Interface mutations in a minibinder against a bacterial peptidyl-prolyl cis-trans isomerase

The target was a bacterial peptidyl-prolyl cis-trans isomerase.

Target sequence: MRFFAVVLFTLFSFLSVNAGENPVVKMETNYGDIYIELYPDKAPKTVENFLRYVKEGFYNGLIFHRVIPGFVIQGGGFYPGMKYKEPTHKPVVNESDNGLSNLRGTIAMARTQDPHSATSQFYINLKDNTFLDYGRTPQKWGYTVFGKVIKGMDVVDKISMVRTTTVGYFRDVPVEPVVIKSVKIEKP

Starting binder sequence: DKLEEIYKRMMGHVTKPKAKEQFREIYKEGKKILKELKAEGKSEEEINEALEEFEDALLLVIAEHYLH

Computed backbone of the complex, before any changes:
């Protein structure tokens, strides 16, 4: 049979698809679903920290509280109305020296001016923001990229276009809350 | 003026006096750089690259003050 090799190639392709894949989370929002692949090999402590918040249901009912078109969408720290939710875990060390870049569609940790202050808050890059990378900032420390959107970048882009307002001292707050209904591990 | 359009749009994202001061400094430098590039006869593509770098400098100020 001259086509026996085709059957074997198809079997190897099936096995390859299931082996050694990165974790995937499904972020369900009132704008649609966003699927994010995480990089534990590049940002092991950051991914562990993020998945800990996910498993605890920490993000459920929080919002994307800062939306800057052409830059980022940021969430994971506030309820609707800008009610702060205290992080439940210690800050994670900065892993921005992992060789990953703040490219469009990547997810990274928000933090204070202290490079090692990230807790629960994250952002998704709307464009290539390489000036946020390790070695590109005045302090050398960047913002740790720990994953990327693999499905639902159209949802992210819709969120990026919502009307925003100022709430107290917070700029760029969506007028209608962009709610994170849940974040669930889709692929461990 | 594309430089001024970018500056005004980005200023809408900042409230802190320190961030506004940094914005004004970056804008002043951006005007100087664009004047020099135009005087040197640089291409439209080279001018657009400088404008992108200017916007990124303002976005870095936003990140340092507001990605908390």
């Amino acid at each position: 049979m001259r086509f026996f090799a085709v059957v074997l190639f198809t079997l190897f392709s099936f096995l390859s698809v299931n082996a050694g894949e990165n974790p995937v989370v499904k972020m369900e929002t009132n704008y649609g679903d966003i699927y994010i692949e995480l990089y534990p090999d590049k940002a092991p402590k950051t991914v562990e920290n993020f998945l800990r918040y996910v498993k605890e249901g920490f993000y459920n009912g929080l919002i994307f509280h800062r939306v800057i078109p052409g830059f980022v969408i940021q969430g994971g720290g506030f309820y609707p109305g800008m009610k702060y939710k205290e992080p439940t875990h210690k800050p994670v060390v900065n892993e921005s020296d992992n060789g990953l870049s703040n490219l469009r569609g990547t997810i990274a940790m928000a933090r204070t001016q202290d490079p090692h202050s990230a807790t629960s808050q994250f952002y998704i890059n709307l464009k290539d923001n390489t000036f946020l990378d390790y070695g590109r900032t005045p302090q050398k420390w960047g913002y740790t990229v720990f994953g990327k959107v693999i499905k639902g970048m159209d949802v992210v882009d819709k969120i990026s276009m919502v009307r925003t307002t100022t709430v107290g001292y917070f700029r760029d707050v969506p007028v209608e809350p962009v709610v994170i209904k849940s974040v669930k591990i889709e692929k461990p | 003026d594309k430089l001024e359009e970018i500056y005004k749009r980005m200023m809408g994202h900042v409230t802190k006096p320190k961030a506004k001061e940094q914005f004004r400094e970056i804008y002043k430098e951006g005007k100087k750089i664009l004047k020099e590039l135009k005087a040197e006869g640089k291409s439209e593509e080279e001018i657009n690259e400088a404008l992108e770098e200017f916007e990124d400098a303002l976005l870095l100020v936003i990140a340092e003050h507001y990605l908390h």

All structures and binding changes described here were computed, and none was measured.

Trial 1. H13->N + L67->M was predicted to be unfavorable for binding, leaving the starting design as the incumbent. In binder helix 1, H13 had rested against target I68 and D172 and hydrogen-bonded to D172, whereas asparagine made only a backbone hydrogen bond to target R171. Near the binder's C-terminus, M67 kept leucine's packing against target Q74, Y123 and Y143 and added F71, but lost the backbone-to-backbone hydrogen bond with target R111. Either lost bond may have mattered.

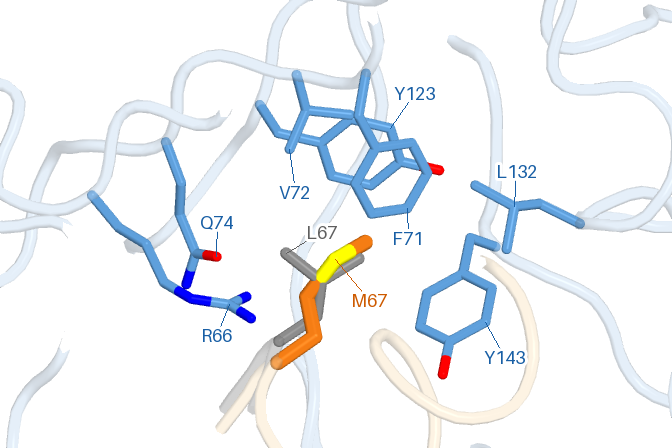
L67->M near target F71, Q74, Y123 and Y143, with the old side chain in gray, the new one in orange and target residues in blue. These views use one predicted model apiece and draw its polar contacts as dashes; the text counts only contacts that most of the models share.

Trial 2. With H13->Y + D56->Y + H68->E in place, predicted binding was far weaker than the incumbent's. The variant could not be placed reliably on the target, so only the former contacts offered clues. D56, in binder helix 3, had formed a salt bridge with target K127, which neutral tyrosine cannot replace. The H13 hydrogen bond to target D172 and the packing of H68 against target T112 were also put at risk.

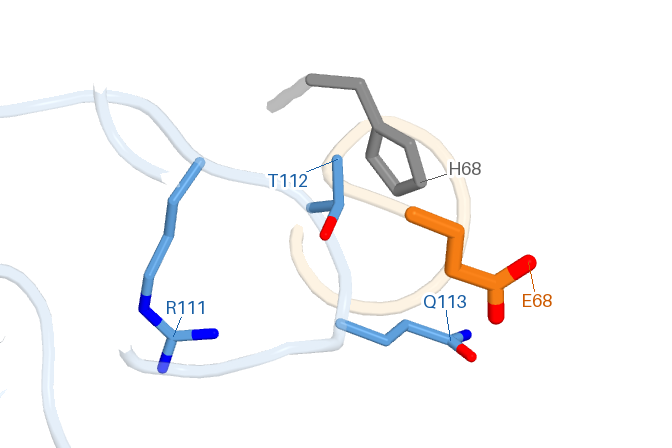
H68->E beside target R111, T112 and Q113, with the variant superimposed on the earlier design's pose.

Trial 3. D56->M + L67->V was a large predicted loss for binding. The model gave no dependable arrangement of the complex. Methionine removed the charge that had paired with target K127, and the shorter, branched valine may have failed to reach target Q74, Y123 and Y143 as leucine had.

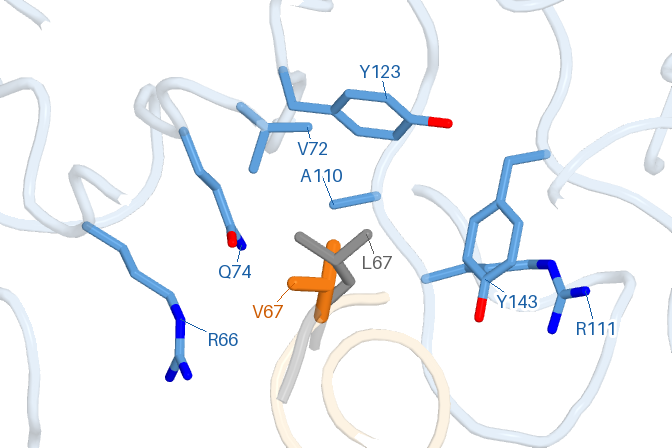
L67->V among target Q74, R111, Y123 and Y143, with the variant superimposed on the earlier design's pose.

Trial 4. After K2->E + H13->M, the binder was expected to bind more loosely. Binder position 2 had no lasting target contact in either form. M13 still lay against target I68 but lost both the packing and the hydrogen bond with D172, while binder A63 gained packing against target Y143. This suggested that a nonpolar side chain supplied only part of what histidine offered.

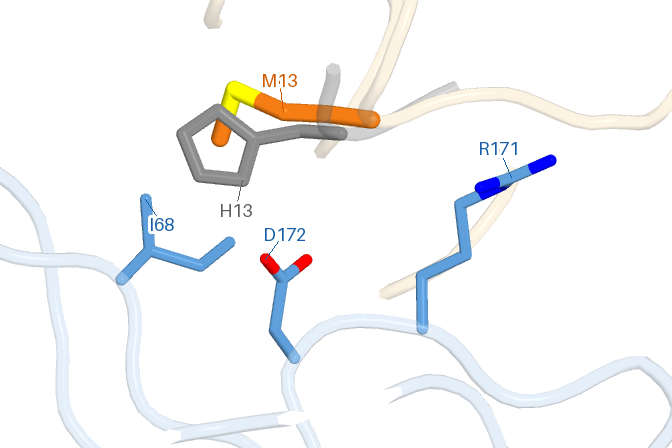
H13->M with target I68, R171 and D172.

Trial 5. Variant T15->N was predicted to be strongly affinity-enhancing and became the incumbent. In the loop after binder helix 1, threonine had simply packed against target R171. Asparagine preserved that contact and added a hydrogen bond to the backbone of target Y169. Because the mutation came alone, the gain belonged to it, probably because its amide reached a backbone group that the shorter threonine could not.

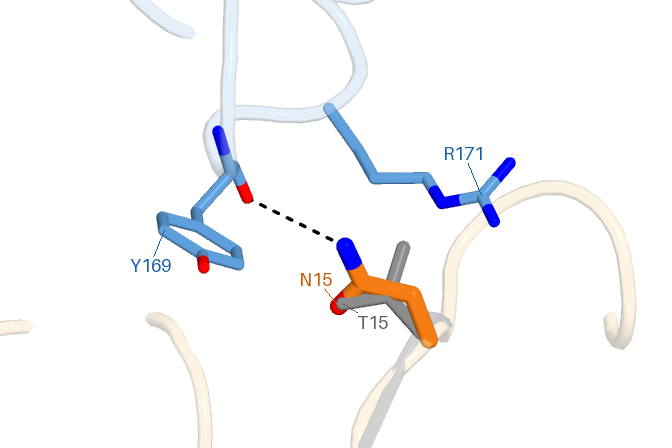
T15->N beside target Y169 and R171.

Trial 6. H13->K + V14->E + L60->W was computed to be highly unfavorable, and the T15->N design was retained. The variant's position on the target was uncertain. Lysine replaced the histidine ring that had met target I68 and D172, and tryptophan may have been too bulky for leucine's place against target F131 and P138. Binder V14, in the loop, had only grazed target R171.

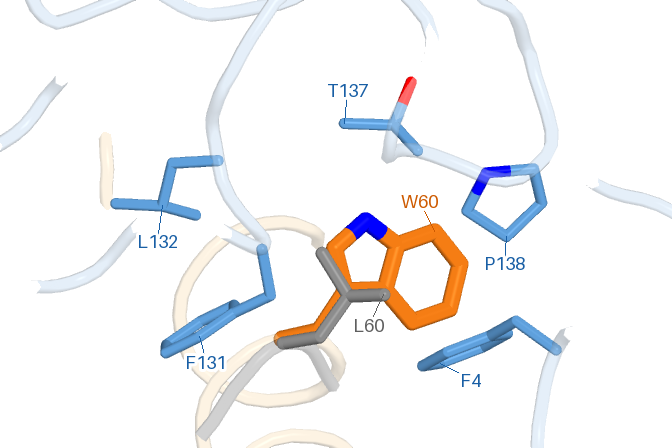
L60->W near target F131, L132, T137 and P138.

Trial 7. With L67->K in place, the target was engaged far less well in the model than by the incumbent. Leucine had packed against target Q74 and Y123 while its backbone bonded to that of R111. No reliable complex emerged for lysine. This single mutation showed the position's sensitivity, plausibly reflecting the cost of bringing a charge into a partly aromatic site.

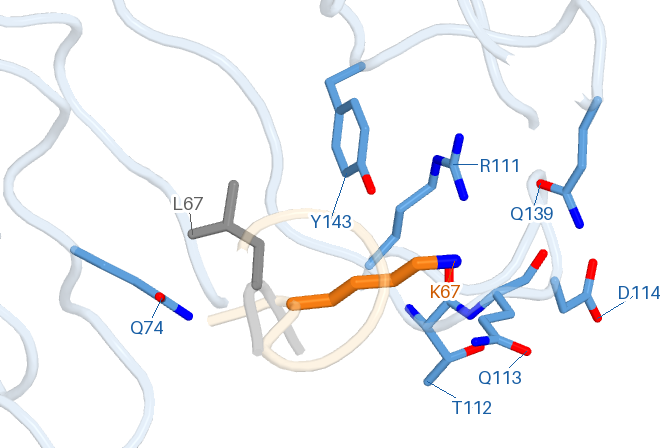
L67->K near target Q74, R111 and Y143, with the variant superimposed on the earlier design's pose.

Trial 8. N15->D + L67->T + H68->Y was a loss for predicted binding. D15 formed a salt bridge with target R171 but gave up the hydrogen bond to Y169, and T67 held none of leucine's contacts. Binder residue 68 left target Q74, T112 and Q121 to pack against F78 and F170. A backbone hydrogen bond appeared from binder I62 to target R66, and one from binder A63 to target Y143 disappeared. The new interactions apparently did not repay those lost.

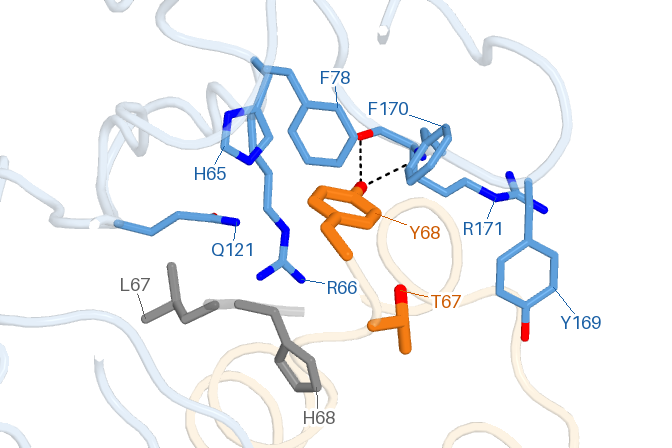
H68->Y + L67->T with target R66, F78, Q121 and F170, with the old binder superimposed on the new pose.

Trial 9. After M10->R + E52->K, the binder was predicted to bind more tightly, and both mutations were carried forward. M10, in helix 1, had made no persistent target contact, but arginine reached the backbone of target P69 with a hydrogen bond. Position 52, in helix 3, formed no stable contact before or after. The long hydrogen-bond donor at position 10 was therefore the likelier cause, although it was not tested alone.

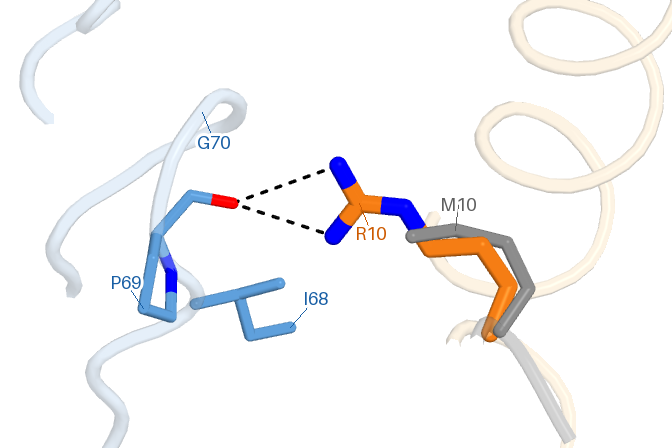
M10->R beside target I68, P69 and G70.

Trial 10. Variant G12->S + L59->S was modelled as sharply affinity-lowering and was discarded. The contacts did not explain this: S12 kept the backbone hydrogen bond to target R171, and S59, in helix 3, still touched target F71 and F131. Binder R10 even gained a bond to the backbone of target G70, and binder Y66 packed against target R66. A small, polar serine may cover the two phenylalanines poorly, or position 12 may need glycine's backbone freedom.

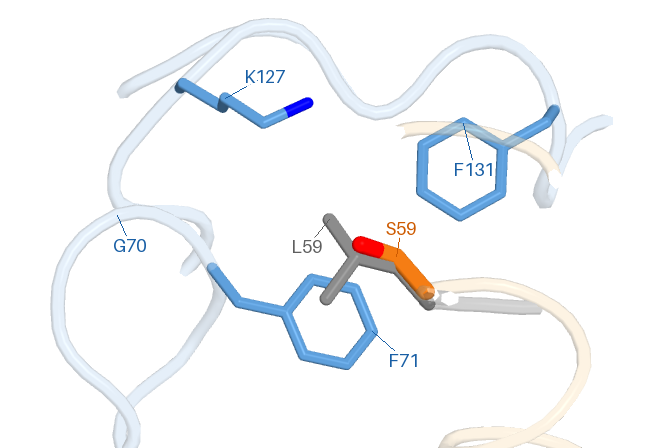
L59->S with target G70, F71, K127 and F131.

Trial 11. H13->M + A63->V was very unfavorable in the prediction. No trustworthy binding geometry was obtained. Methionine at position 13 had already lost the bond to target D172 in trial 4. In helix 3, A63 had made a backbone hydrogen bond to target Y143, and a branched valine might have hindered that close approach.

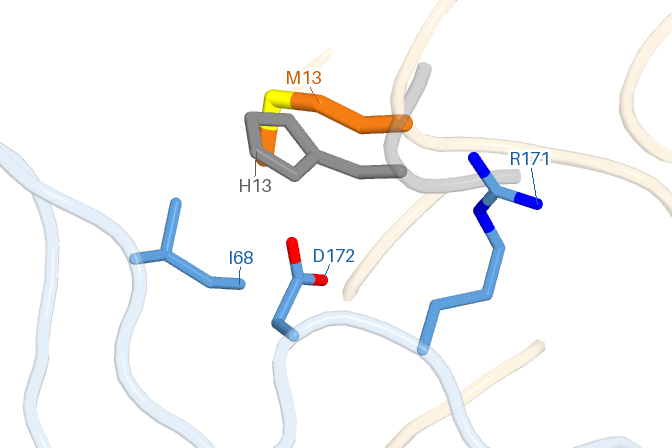
H13->M alongside target I68, R171 and D172.

Trial 12. With H13->Q + A63->W in place, modelled binding fell far below the incumbent's. Tryptophan spread across target R66, F71, V72, Q74, Y123, L132 and Y143 and hydrogen-bonded to Y143. Q13 exchanged histidine's contacts for a backbone bond to target R171, which binder Y66 now also touched. Meanwhile, binder V14 and N15 lost their hydrogen bonds to target R171 and Y169, respectively, and binder I62 left target F71. The large ring may have filled its site at the cost of shifting the binder elsewhere.

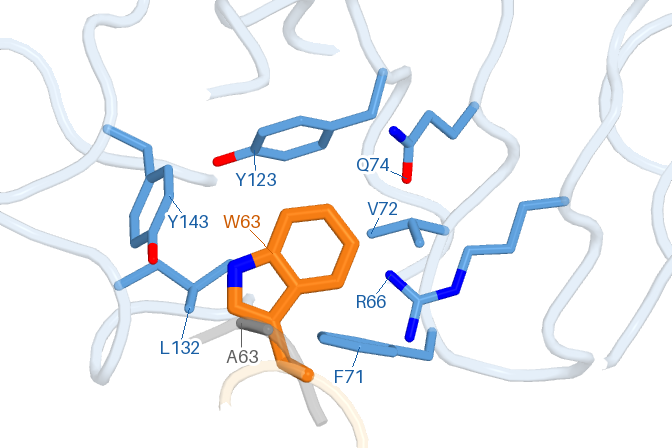
A63->W among target R66, F71, Q74, Y123 and Y143.

Trial 13. K20->I + E36->R + E64->L was a predicted gain for binding, and all three mutations entered the incumbent. Positions 20 and 36, in binder helix 2, had no sustained target contact in either form. In helix 3, L64 lay against target P138 as glutamate had, while binder V14 lost its backbone bond to target R171. No new contact accounted for the gain. Leucine may suit the nonpolar proline ring better, but its contribution was not isolated.

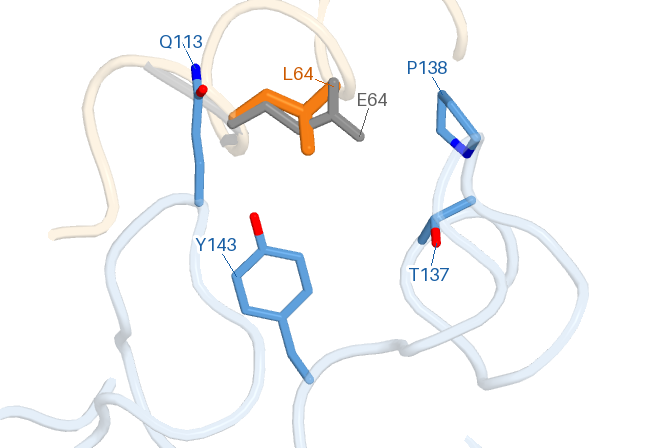
E64->L near target Q113, T137, P138 and Y143.

Trial 14. After D56->L + L59->Y + H65->N, the binder was expected to bind much more loosely. Its placement was unresolved. Leucine at position 56 could not maintain the salt bridge with target K127, and tyrosine brought extra bulk to leucine's site against target F71 and F131. Binder H65 had lacked a stable target contact, making its replacement the least obvious cause.

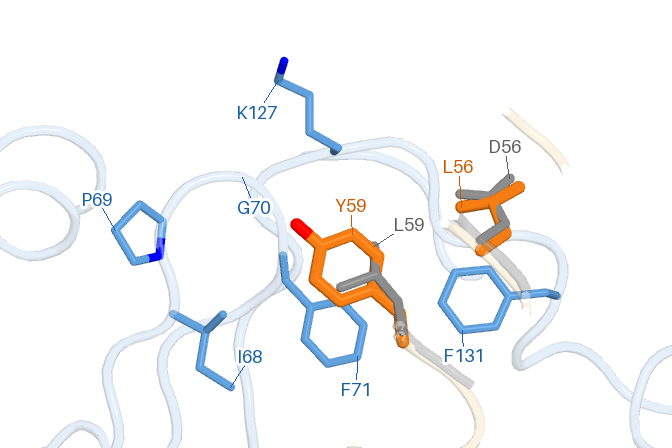
L59->Y + D56->L with target F71, K127 and F131.

Trial 15. Variant N15->E + L60->V + Y66->R was predicted to lower affinity greatly. The model did not settle on a bound structure. Unlike asparagine, glutamate has no side-chain donor to offer the backbone of target Y169, and valine shortened the side chain facing target F131. Binder Y66 had made a backbone hydrogen bond to target R66, so an arginine there may have brought like charges together.

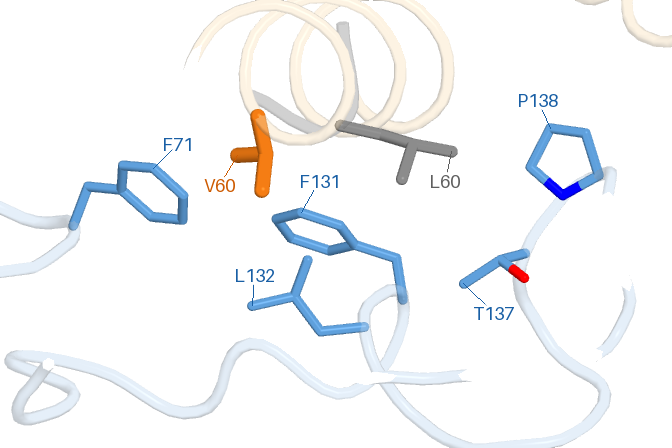
L60->V near target F71, F131, L132 and P138.

Trial 16. R10->M + D56->L + I62->V was computed to be strongly unfavorable. The new contacts could not be assigned with confidence. The mutations removed the arginine that had bonded to target P69, eliminated the charge paired with target K127 and trimmed the helix 3 side chain resting on target F71. Every variant lacking D56 had fared very poorly, though each carried other mutations too.

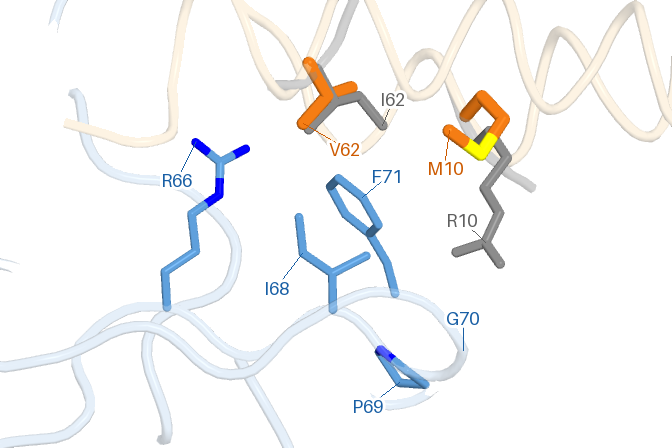
I62->V + R10->M with target I68, P69, G70 and F71.

Trial 17. With L59->Y + L67->F in place, the target was predicted to be engaged less well than by the incumbent. Y59 kept target F71 and F131 and added K127. F67 retained target Y123 and the R111 backbone bond, trading Q74 for F71, V72 and Y143. Binder L60 replaced L64 against target P138, and the hydrogen bonds from binder R10 to target P69 and from binder A63 to target Y143 were lost. Accommodating the larger rings seemed to disturb other parts of the interface.

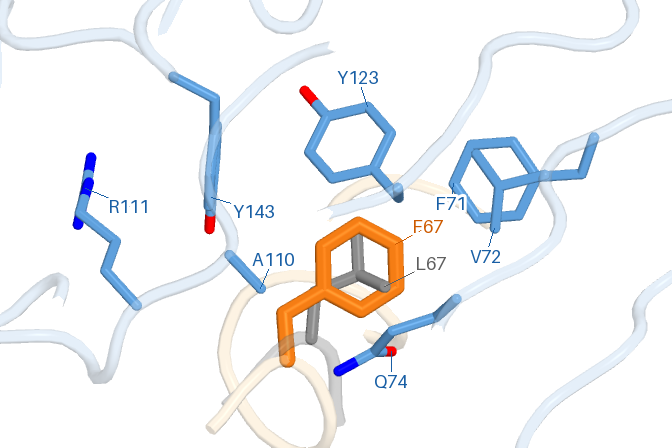
L67->F among target F71, V72, R111, Y123 and Y143.

Trial 18. R10->K + N15->L + H68->F was a large loss for computed binding. K10 did not keep the bond to target P69, and L15 packed against target Y169 and R171 without a hydrogen bond. F68 moved against target V72, Q74, Y123, L132 and Y143 and bonded to the R111 backbone, apparently competing with binder L67, which lost target Q74. Binder L60 took over target P138 from L64, and binder I62 took over the bond to target R66 from Y66. The added packing appeared a poor substitute for the lost polar contacts.

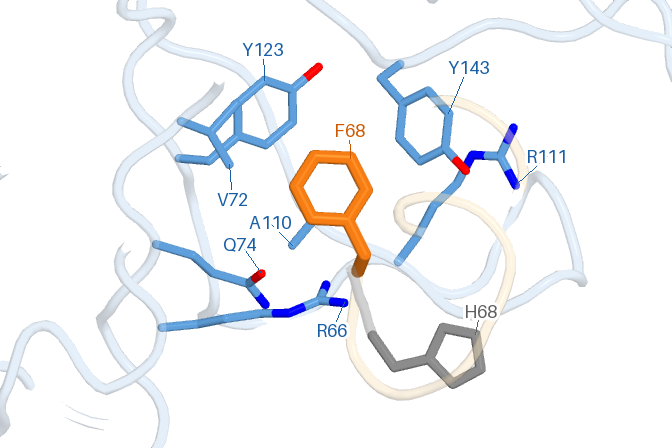
H68->F among target V72, Q74, R111, Y123 and Y143.

The best design was the incumbent from trial 13, carrying M10->R + T15->N + K20->I + E36->R + E52->K + E64->L. It was predicted to bind far better than the starting design, and its interface was modelled with confidence.

Final binder sequence: DKLEEIYKRRMGHVNKPKAIEQFREIYKEGKKILKRLKAEGKSEEEINEALKEFEDALLLVIALHYLH

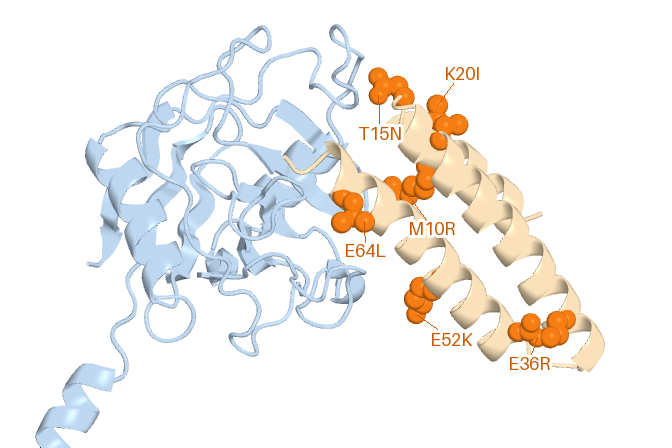
The final complex, with the target in pale blue, the binder in pale orange and side chains that differ from the start as orange spheres.

The predictions favored polar contacts from binder helix 1 and the following loop. The clearest case was asparagine at position 15, bonding to the backbone of target Y169. Combined mutations also supported arginine at 10 for the backbone of target P69 and histidine at 13 for target I68 and D172, with glycine retained at 12 beside target R171.

Along helix 3 and the tail, the predictions favored aspartate at 56 opposite target K127, followed by mostly aliphatic packing: leucines at 59 and 60 and isoleucine at 62 over the target's F71 and F131 surface, a small alanine at 63 beside target Y143, and possibly leucine at 64 against target P138. Leucine was preferred at 67, where it met target Q74 and Y123 and paired with the R111 backbone, and histidine remained at 68 against target T112. The predictions disfavored lysine at 67 and combinations that removed the charge at 56, shrank the leucines or placed large aromatic residues at 59, 60, 63, 67 or 68. Broader packing did not improve predicted binding when established hydrogen bonds were lost with it.